A binder for this site on an ArsR family transcriptional regulator faces a mixed chemical problem. Exposed aromatic and aliphatic side chains, which invite burial, lie among glutamates and arginines, which need water or a polar partner. Here a nanobody is varied on that surface. All structures and changes in binding come from computation, and none from experiment.

The target sequence is: MESDRTLSALGNDYNPDILRAADEPHSAQEFSEMLDIPIATCYRRIEELTSAGLLELHDRVLSDEHRRTNVYRREVDEILIRFDGQECNIQITERPEVKNKLDDVWRQIARD

The starting nanobody is: QVQLVEYGGGSVQAGGYLRLSCVASGSIFGIILTGWYRQAPGKERELVASIARGGRTNYADSVKGRFTISRDNAKNTVYLQMNSLKPEDTAVYYCAAIGIDPDGDPYWGQGTQVTVSS

Predicted complex (target, then binder):
Amino acid sequence: MESDRTLSALGNDYNPDILRAADEPHSAQEFSEMLDIPIATCYRRIEELTSAGLLELHDRVLSDEHRRTNVYRREVDEILIRFDGQECNIQITERPEVKNKLDDVWRQIARD
Amino acid sequence: QVQLVEYGGGSVQAGGYLRLSCVASGSIFGIILTGWYRQAPGKERELVASIARGGRTNYADSVKGRFTISRDNAKNTVYLQMNSLKPEDTAVYYCAAIGIDPDGDPYWGQGTQVTVSS
């Protein structure tokens, strides 16, 4: 279930740290360096966090190696976890919409 | 390596409906964003709708209220329900997907033709 995915993601090592650091957009390599997390772990955590809707692709930027690199941003402000017996309800307050680069990403992909 | 295949194109009269499917196969667990594009003759390819791995959707203004994007994870399929079709919706529709690094190149389907007659 979607609620179980969110709760599980929040419980995994490094995910709270990644979410805090993702206040601004960063690549997996940048998270790895900033947080001293192995790069392979960062890829797995980003998959978990994006699957849970807590992290999203923000832009694709050109690296020094002339490759496009994804940068990810936290897209939530609040996560309310409410228990009612054996049930768990999760309410997510999304961050206020800010200009992001996804329109440019999609236009670039369309031309390539 | 991911392969995307579009289904469901065809010809309909204005006011009609179609549902497109984008079926993904291969190393699909790294896909984080899937989108539908269209390209009419003589025009640039444009985004129609997208759905993020977490479920957030986005739509082009020209299709809001008429088209709905959705995902069935059990079938690795992304759908585009197109209602209230207009002749200006006539185009080749392409599915595209973006994966997690290091595989940063987008994946494309072969396209499916949609033709809307007056």

Numbering runs sequentially along each chain, without an antibody numbering scheme. Replacements are always in the nanobody, whose binding loops are CDR1, CDR2 and CDR3. Each variant is made from, and compared with, the best design so far, called the baseline.

## Positions 54 and 100

What does G54N/I100V do in CDR2 and CDR3? It is expected to hurt binding. N54 trades glycine's backbone hydrogen bond to target T50 for contact with target E75, while the shorter V100 still touches target Y43, I46 and E47. Nanobody R53 also loses its salt bridge to E47, so the cost may lie partly in disturbed neighbors. The starting design remains the baseline.

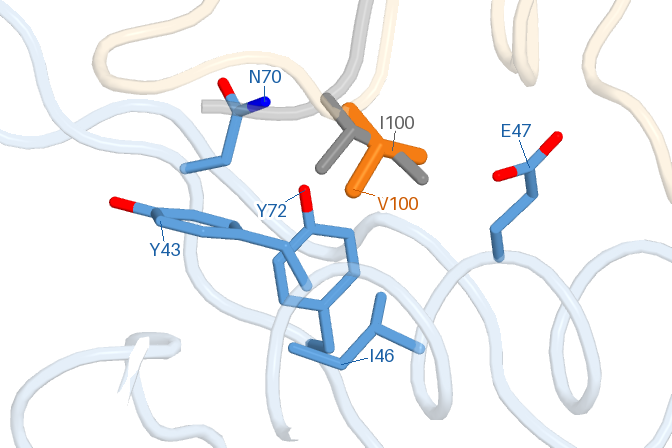
I100V beside target Y43, I46 and E47, with the old side chain gray, the new one orange and target residues blue. Here and below, any dashes link polar atoms that lie close in one sampled model; the discussion ignores those that don't recur across predictions.

## Positions 33 and 102

How does L33F/P102K fare? The pair is expected to hurt badly, and no reliable binding arrangement emerges. In the baseline, L33 of CDR1 rests against target W106, and P102 of CDR3 against target Y43. Phenylalanine may crowd the first contact, or flexible, charged lysine may be a poor substitute for proline's ring.

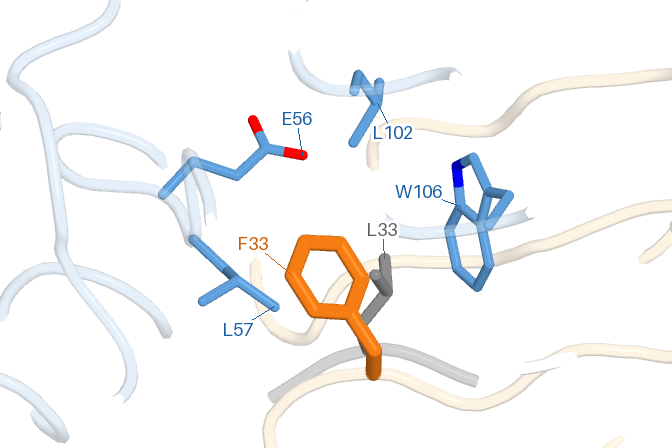
L33F with target L57, L102 and W106.

## Positions 35, 50 and 99

What follows from G35R/S50D/G99N, one replacement in each loop? A large loss of binding is expected, with the nanobody's placement uncertain. G35 and S50 lie by target W106, and the backbone of G99 hydrogen-bonds to target N70. Burying two new charges beside a tryptophan could be costly, though N99 may contribute too.

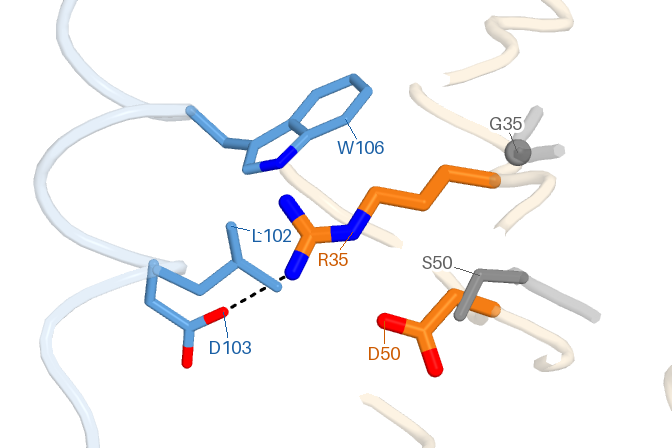
G35R and S50D near target L102, D103 and W106.

## Positions 34, 99 and 104

What happens with the larger side chains of T34M/G99R/G104Y? They are expected to hurt severely. T34 in CDR1 only grazes target W106, but the two CDR3 glycines make backbone hydrogen bonds to target N70 and R60. Added bulk could obstruct that close approach, although the complex is too uncertain to show it.

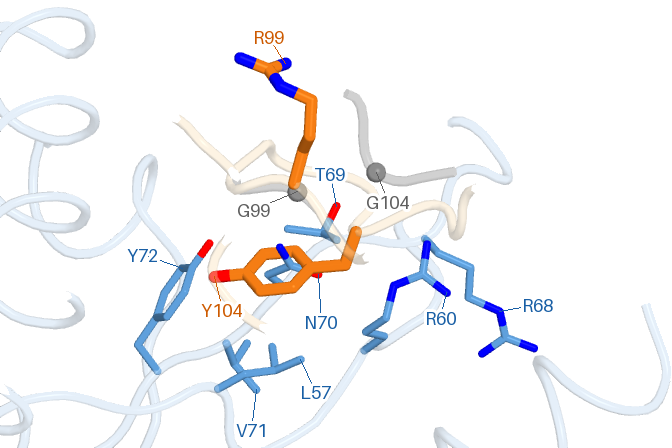
G104Y and G99R, laid onto the baseline's pose, with target R60, R68 and N70.

## Positions 98 and 99

And the adjacent CDR3 replacements I98L/G99D? These are expected to hurt, and the model settles on no clear complex. Baseline I98 touches target L57, R60 and I109. Leucine keeps its hydrophobic character, whereas aspartate adds a charge where the backbone meets target N70, making D99 the likelier suspect.

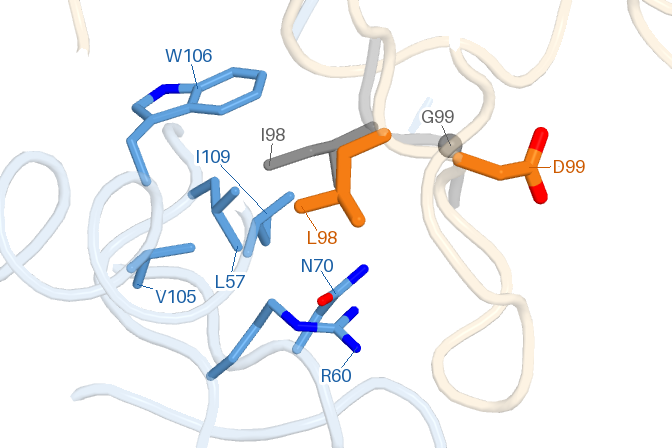
I98L and G99D among target L57, R60, N70 and I109.

## Positions 32 and 98

What is the effect of I32F/I98N? The variant is expected to hurt greatly and cannot be placed with confidence. I32 in CDR1 nestles against target T50, L57 and Y72, and I98 also covers L57. A rigid ring and a polar amide may both be poor matches for this largely nonpolar patch.

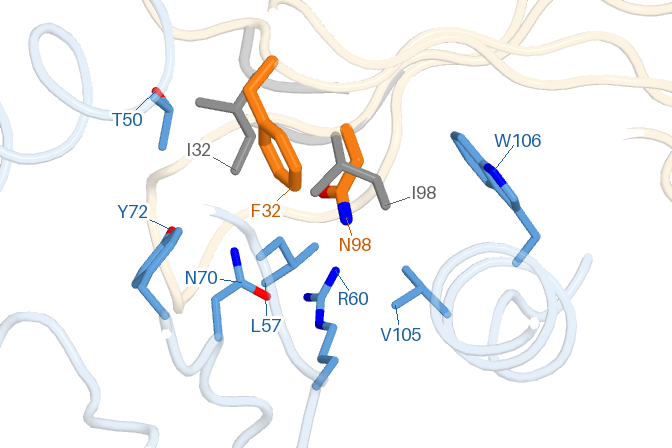
I98N and I32F with target T50, L57, R60 and Y72.

## Positions 33 and 56

Does L33Y/R56G change the picture? It too is expected to hurt heavily, leaving no dependable model of the complex. Tyrosine puts a larger ring where leucine meets target W106. Glycine removes the CDR2 arginine's salt bridges to target E56, E75 and E94, and either change could account for the result.

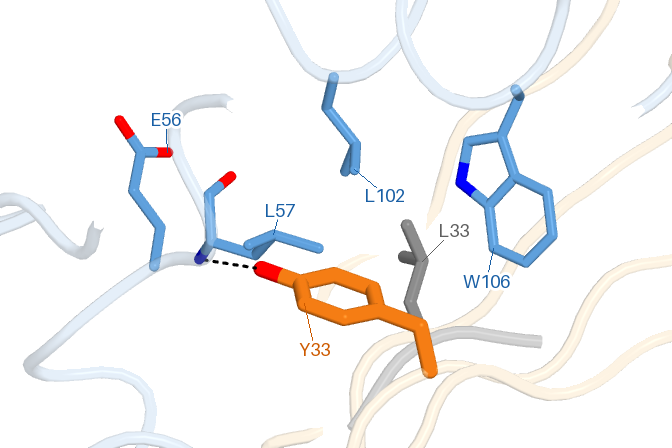
L33Y with target E56, L57 and W106.

## Positions 101 and 104

What comes of D101L/G104T in CDR3? It is expected to make little difference. D101 hardly reaches target N70, while L101 lies against target Y43, and T104 keeps the backbone hydrogen bond to target R60. Nanobody I100 and D103 gain backbone bonds to target N70 and R68, yet the extra contacts bring no clear predicted benefit. Position 104 can evidently hold more than glycine, but the baseline stays.

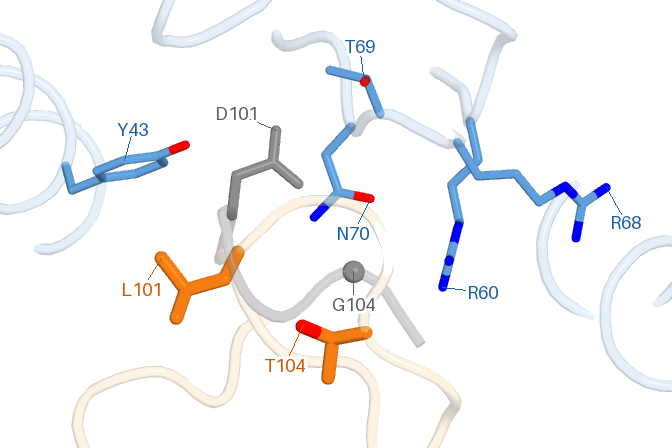
D101L and G104T beside target Y43, R60, R68 and N70.

## Positions 56, 101 and 104

How about R56K/D101Q/G104W? The trio is expected to hurt considerably, and its binding geometry is unresolved. Lysine keeps the charge of R56 but has fewer ways to bridge the target's glutamates. D101 has little contact to lose, while tryptophan may be too large where residue 104 bonds to target R60.

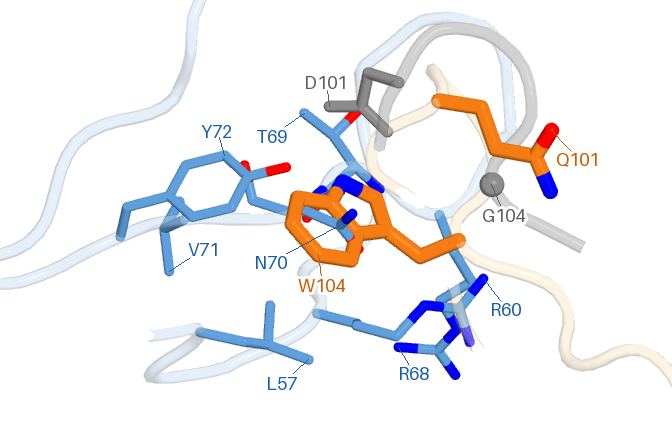
G104W and D101Q, laid onto the baseline's pose, near target R60, R68 and N70.

## Positions 35 and 104

What if two glycines are replaced, in G35V/G104Y? Predicted binding falls sharply, with no trustworthy placement. G35 only brushes target W106, so valine may intrude there. Tyrosine at 104 again accompanies a large loss, suggesting that an aromatic ring fits poorly near target R60, though it is never tested alone.

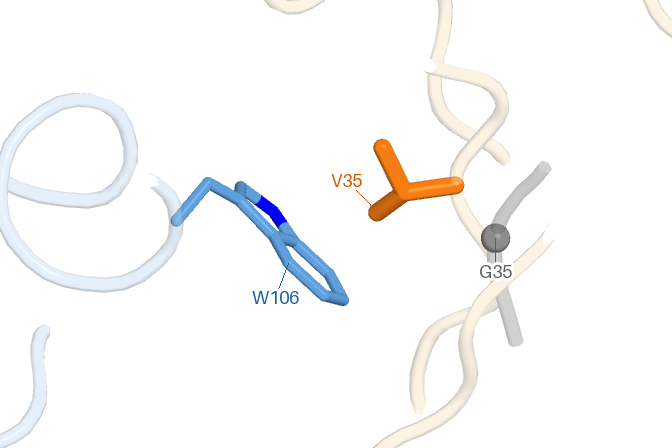
G35V beside target W106.

## Positions 56, 100 and 102

Where does R56I/I100M/P102T lead? It is expected to hurt substantially, and the fit to the target is left in doubt. Isoleucine cannot form the salt bridges of R56. Meanwhile I100 and P102, which both lean on target Y43, give way to more flexible residues, possibly loosening CDR3.

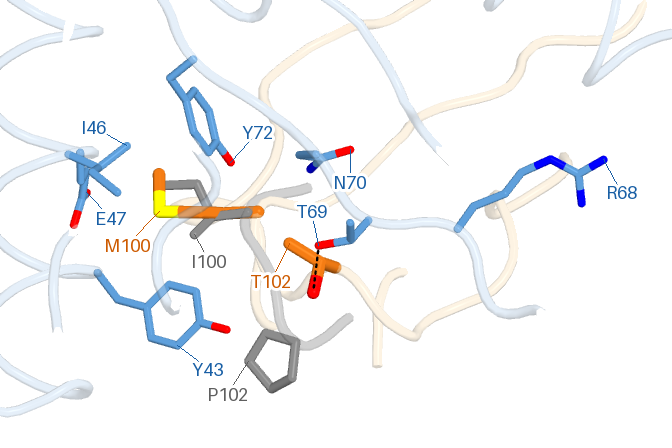
I100M and P102T with target Y43, I46 and E47.

## Positions 98 and 101

What does I98L/D101G do to CDR3? This pair is expected to help and becomes the baseline. L98 keeps contact with target R60 and I109 but lets go of L57, and G101 only skims target Y43. Elsewhere, nanobody F29 settles against Y43, and nanobody R53 draws closer to target E47.

Removing the aspartate may let the loops seat better, though neither replacement can be credited alone. The result also strengthens the case against D99 in the earlier I98L/G99D variant.

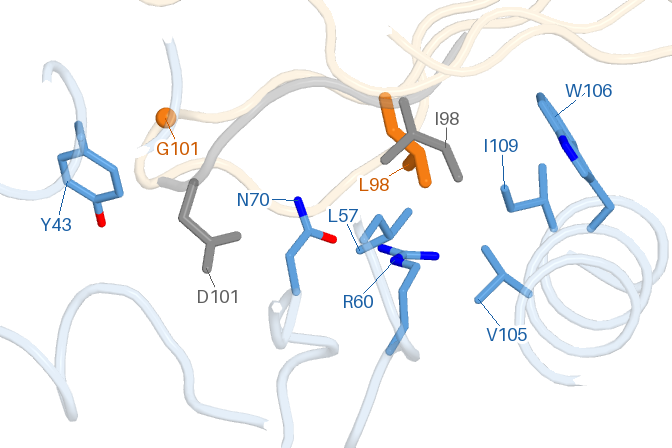
I98L and D101G with target Y43, L57, R60 and I109.

## Positions 53, 54 and 104

How does the new baseline take R53I/G54N/G104A? The combination is expected to hurt a great deal. I53 still touches target T50 and S51 but gives up arginine's salt bridge to E47 and its hydrogen bonds. N54 makes only glancing contacts, and A104 loses the backbone bond to target R60. In CDR1, F29, I32 and L33 pull away from target Y43, T50 and L57 respectively, suggesting a wider shift.

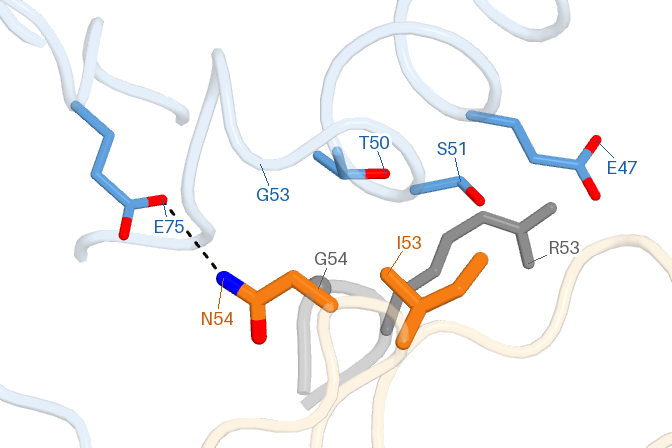
R53I and G54N near target E47, T50, S51 and E75.

## Positions 53, 99 and 105

What about R53I/G99A/D105N? It is expected to help, and all three replacements join the baseline. I53 lies on target T50 and S51, A99 preserves the backbone bond to target N70, and N105, like the aspartate before it, is barely within reach of target R60.

The salt bridges from nanobody R53 to target E47 and from nanobody R56 to target E75 both disappear, so the contacts do not explain the gain. Exposed salt bridges often contribute little, because their partners must shed water to form them.

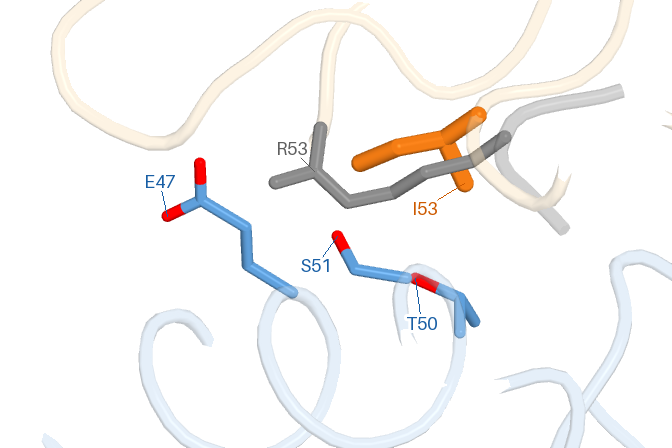
R53I with target E47, T50 and S51.

## Positions 54 and 104

With I53 in place, what does G54N/G104A do? It is expected to hurt markedly. N54 again makes only faint contacts. A104 keeps its bond to target R60 and adds contact with R68 and T69, and nanobody R56 regains target E75, but the same three CDR1 contacts vanish. Since threonine was tolerated at 104, N54 is the more plausible cause.

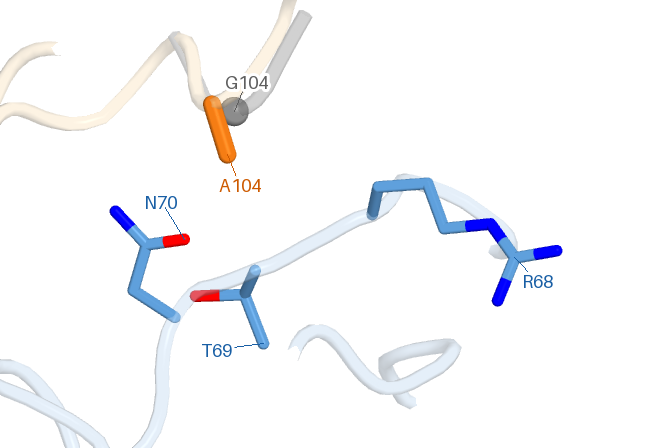
G104A beside target R68, T69 and N70.

## Positions 54 and 98

How does G54L/L98N perform? A steep drop in binding is expected, without a convincing complex. Leucine adds bulk where G54 passes target T50 and S51, which may distort CDR2. Asparagine puts a polar group where L98 meets target I109 and R60.

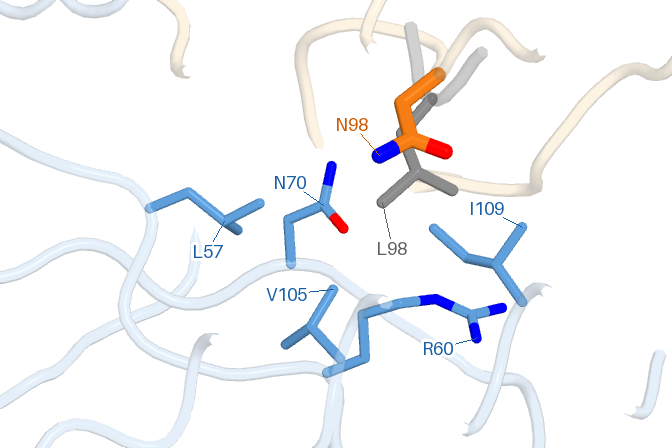
L98N, laid onto the baseline's pose, with target L57, R60 and I109.

## Positions 58 and 104

What results from N58D/G104L? The pair is expected to hurt badly, and where it would sit is unclear. N58 in CDR2 lies against target W106, where a similarly shaped but charged aspartate may be hard to bury. Leucine could also crowd the backbone bond from residue 104 to target R60.

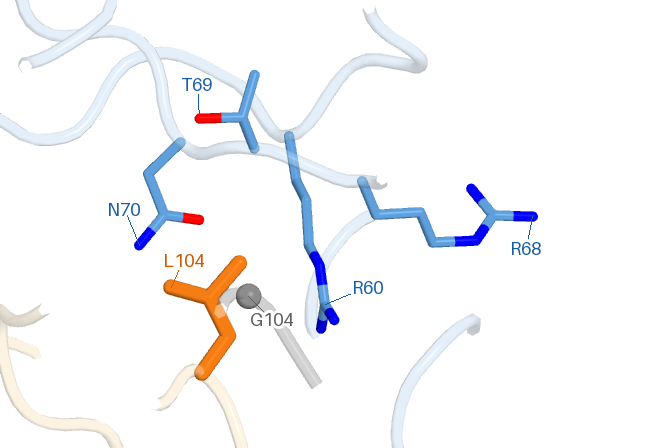
G104L with target R60, R68 and N70.

## Positions 30 and 54

What does G30R/G54V bring to CDR1 and CDR2? It is expected to hurt severely. R30 forms a salt bridge with target E47, which glycine scarcely touched, while V54 only grazes target T50 and G53. Nanobody F29 loses contact with target R44, and nanobody R56 regains target E75 but no longer packs against E56. The new charge pairs apparently cannot offset the disturbance, perhaps caused by replacing G54.

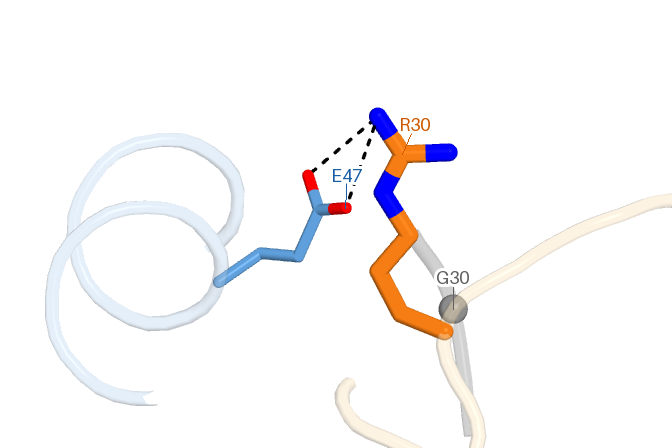
G30R beside target E47.

## Positions 33 and 96

What happens with L33T/A96Y? These replacements are expected to hurt greatly, and no reliable arrangement is found. L33 now rests on target L57, which the shorter, more polar threonine may cover poorly. A96, at the base of CDR3, just reaches target I109 and may have no room for a tyrosine.

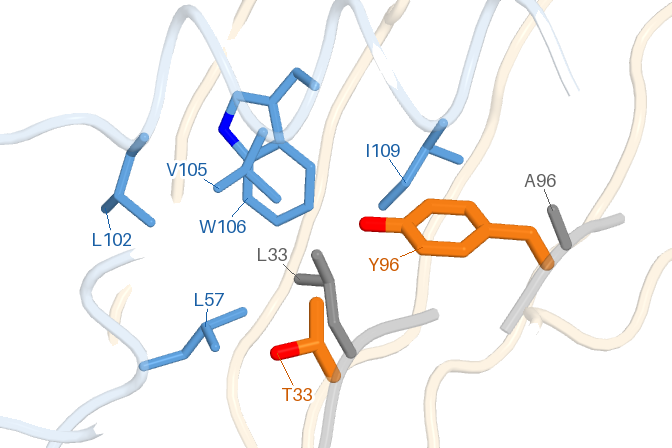
L33T and A96Y with target L57, W106 and I109.

## What the target favors

The best design carries R53I/I98L/G99A/D101G/D105N. It is predicted to bind far better than the start, with moderate confidence in the modelled interface.

Its sequence is: QVQLVEYGGGSVQAGGYLRLSCVASGSIFGIILTGWYRQAPGKERELVASIAIGGRTNYADSVKGRFTISRDNAKNTVYLQMNSLKPEDTAVYYCAALAIGPDGNPYWGQGTQVTVSS

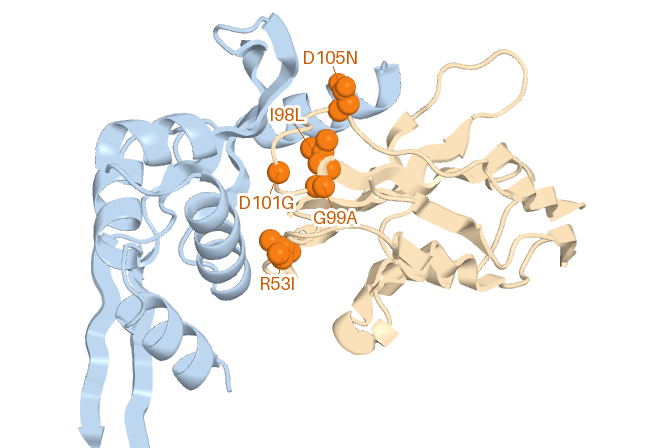
The final complex, with the target pale blue, the nanobody pale orange and the side chains that differ from the start as orange spheres.

The predictions favor nonpolar coverage of the target's helices and neighboring strands. Nanobody F29, I100 and P102 surround target Y43. Aliphatic I32, L33 and I53 cover the patch formed by target T50, S51 and L57, and L98 meets target R60 and I109. Around target W106, I109 and A110, the nanobody supplies uncharged residues: framework Y37, L47 and W108, along with N58 and P106.

The favored polar contacts are focused. Nanobody R56 pairs with target E56, Y37 hydrogen-bonds to the backbone of target W106, and the backbones at 99 and 104 bond to target N70 and R60. Glycine or alanine suits 99, and glycine or threonine is tolerated at 104.

The predictions disfavor replacing nanobody G54, L33 or R56, putting large side chains at 99 or 104, making 98 polar, and adding charge beside target W106. A salt bridge to target E47 appears dispensable. Because every variant combines replacements, these preferences are inferred from patterns, and no single replacement's effect is established.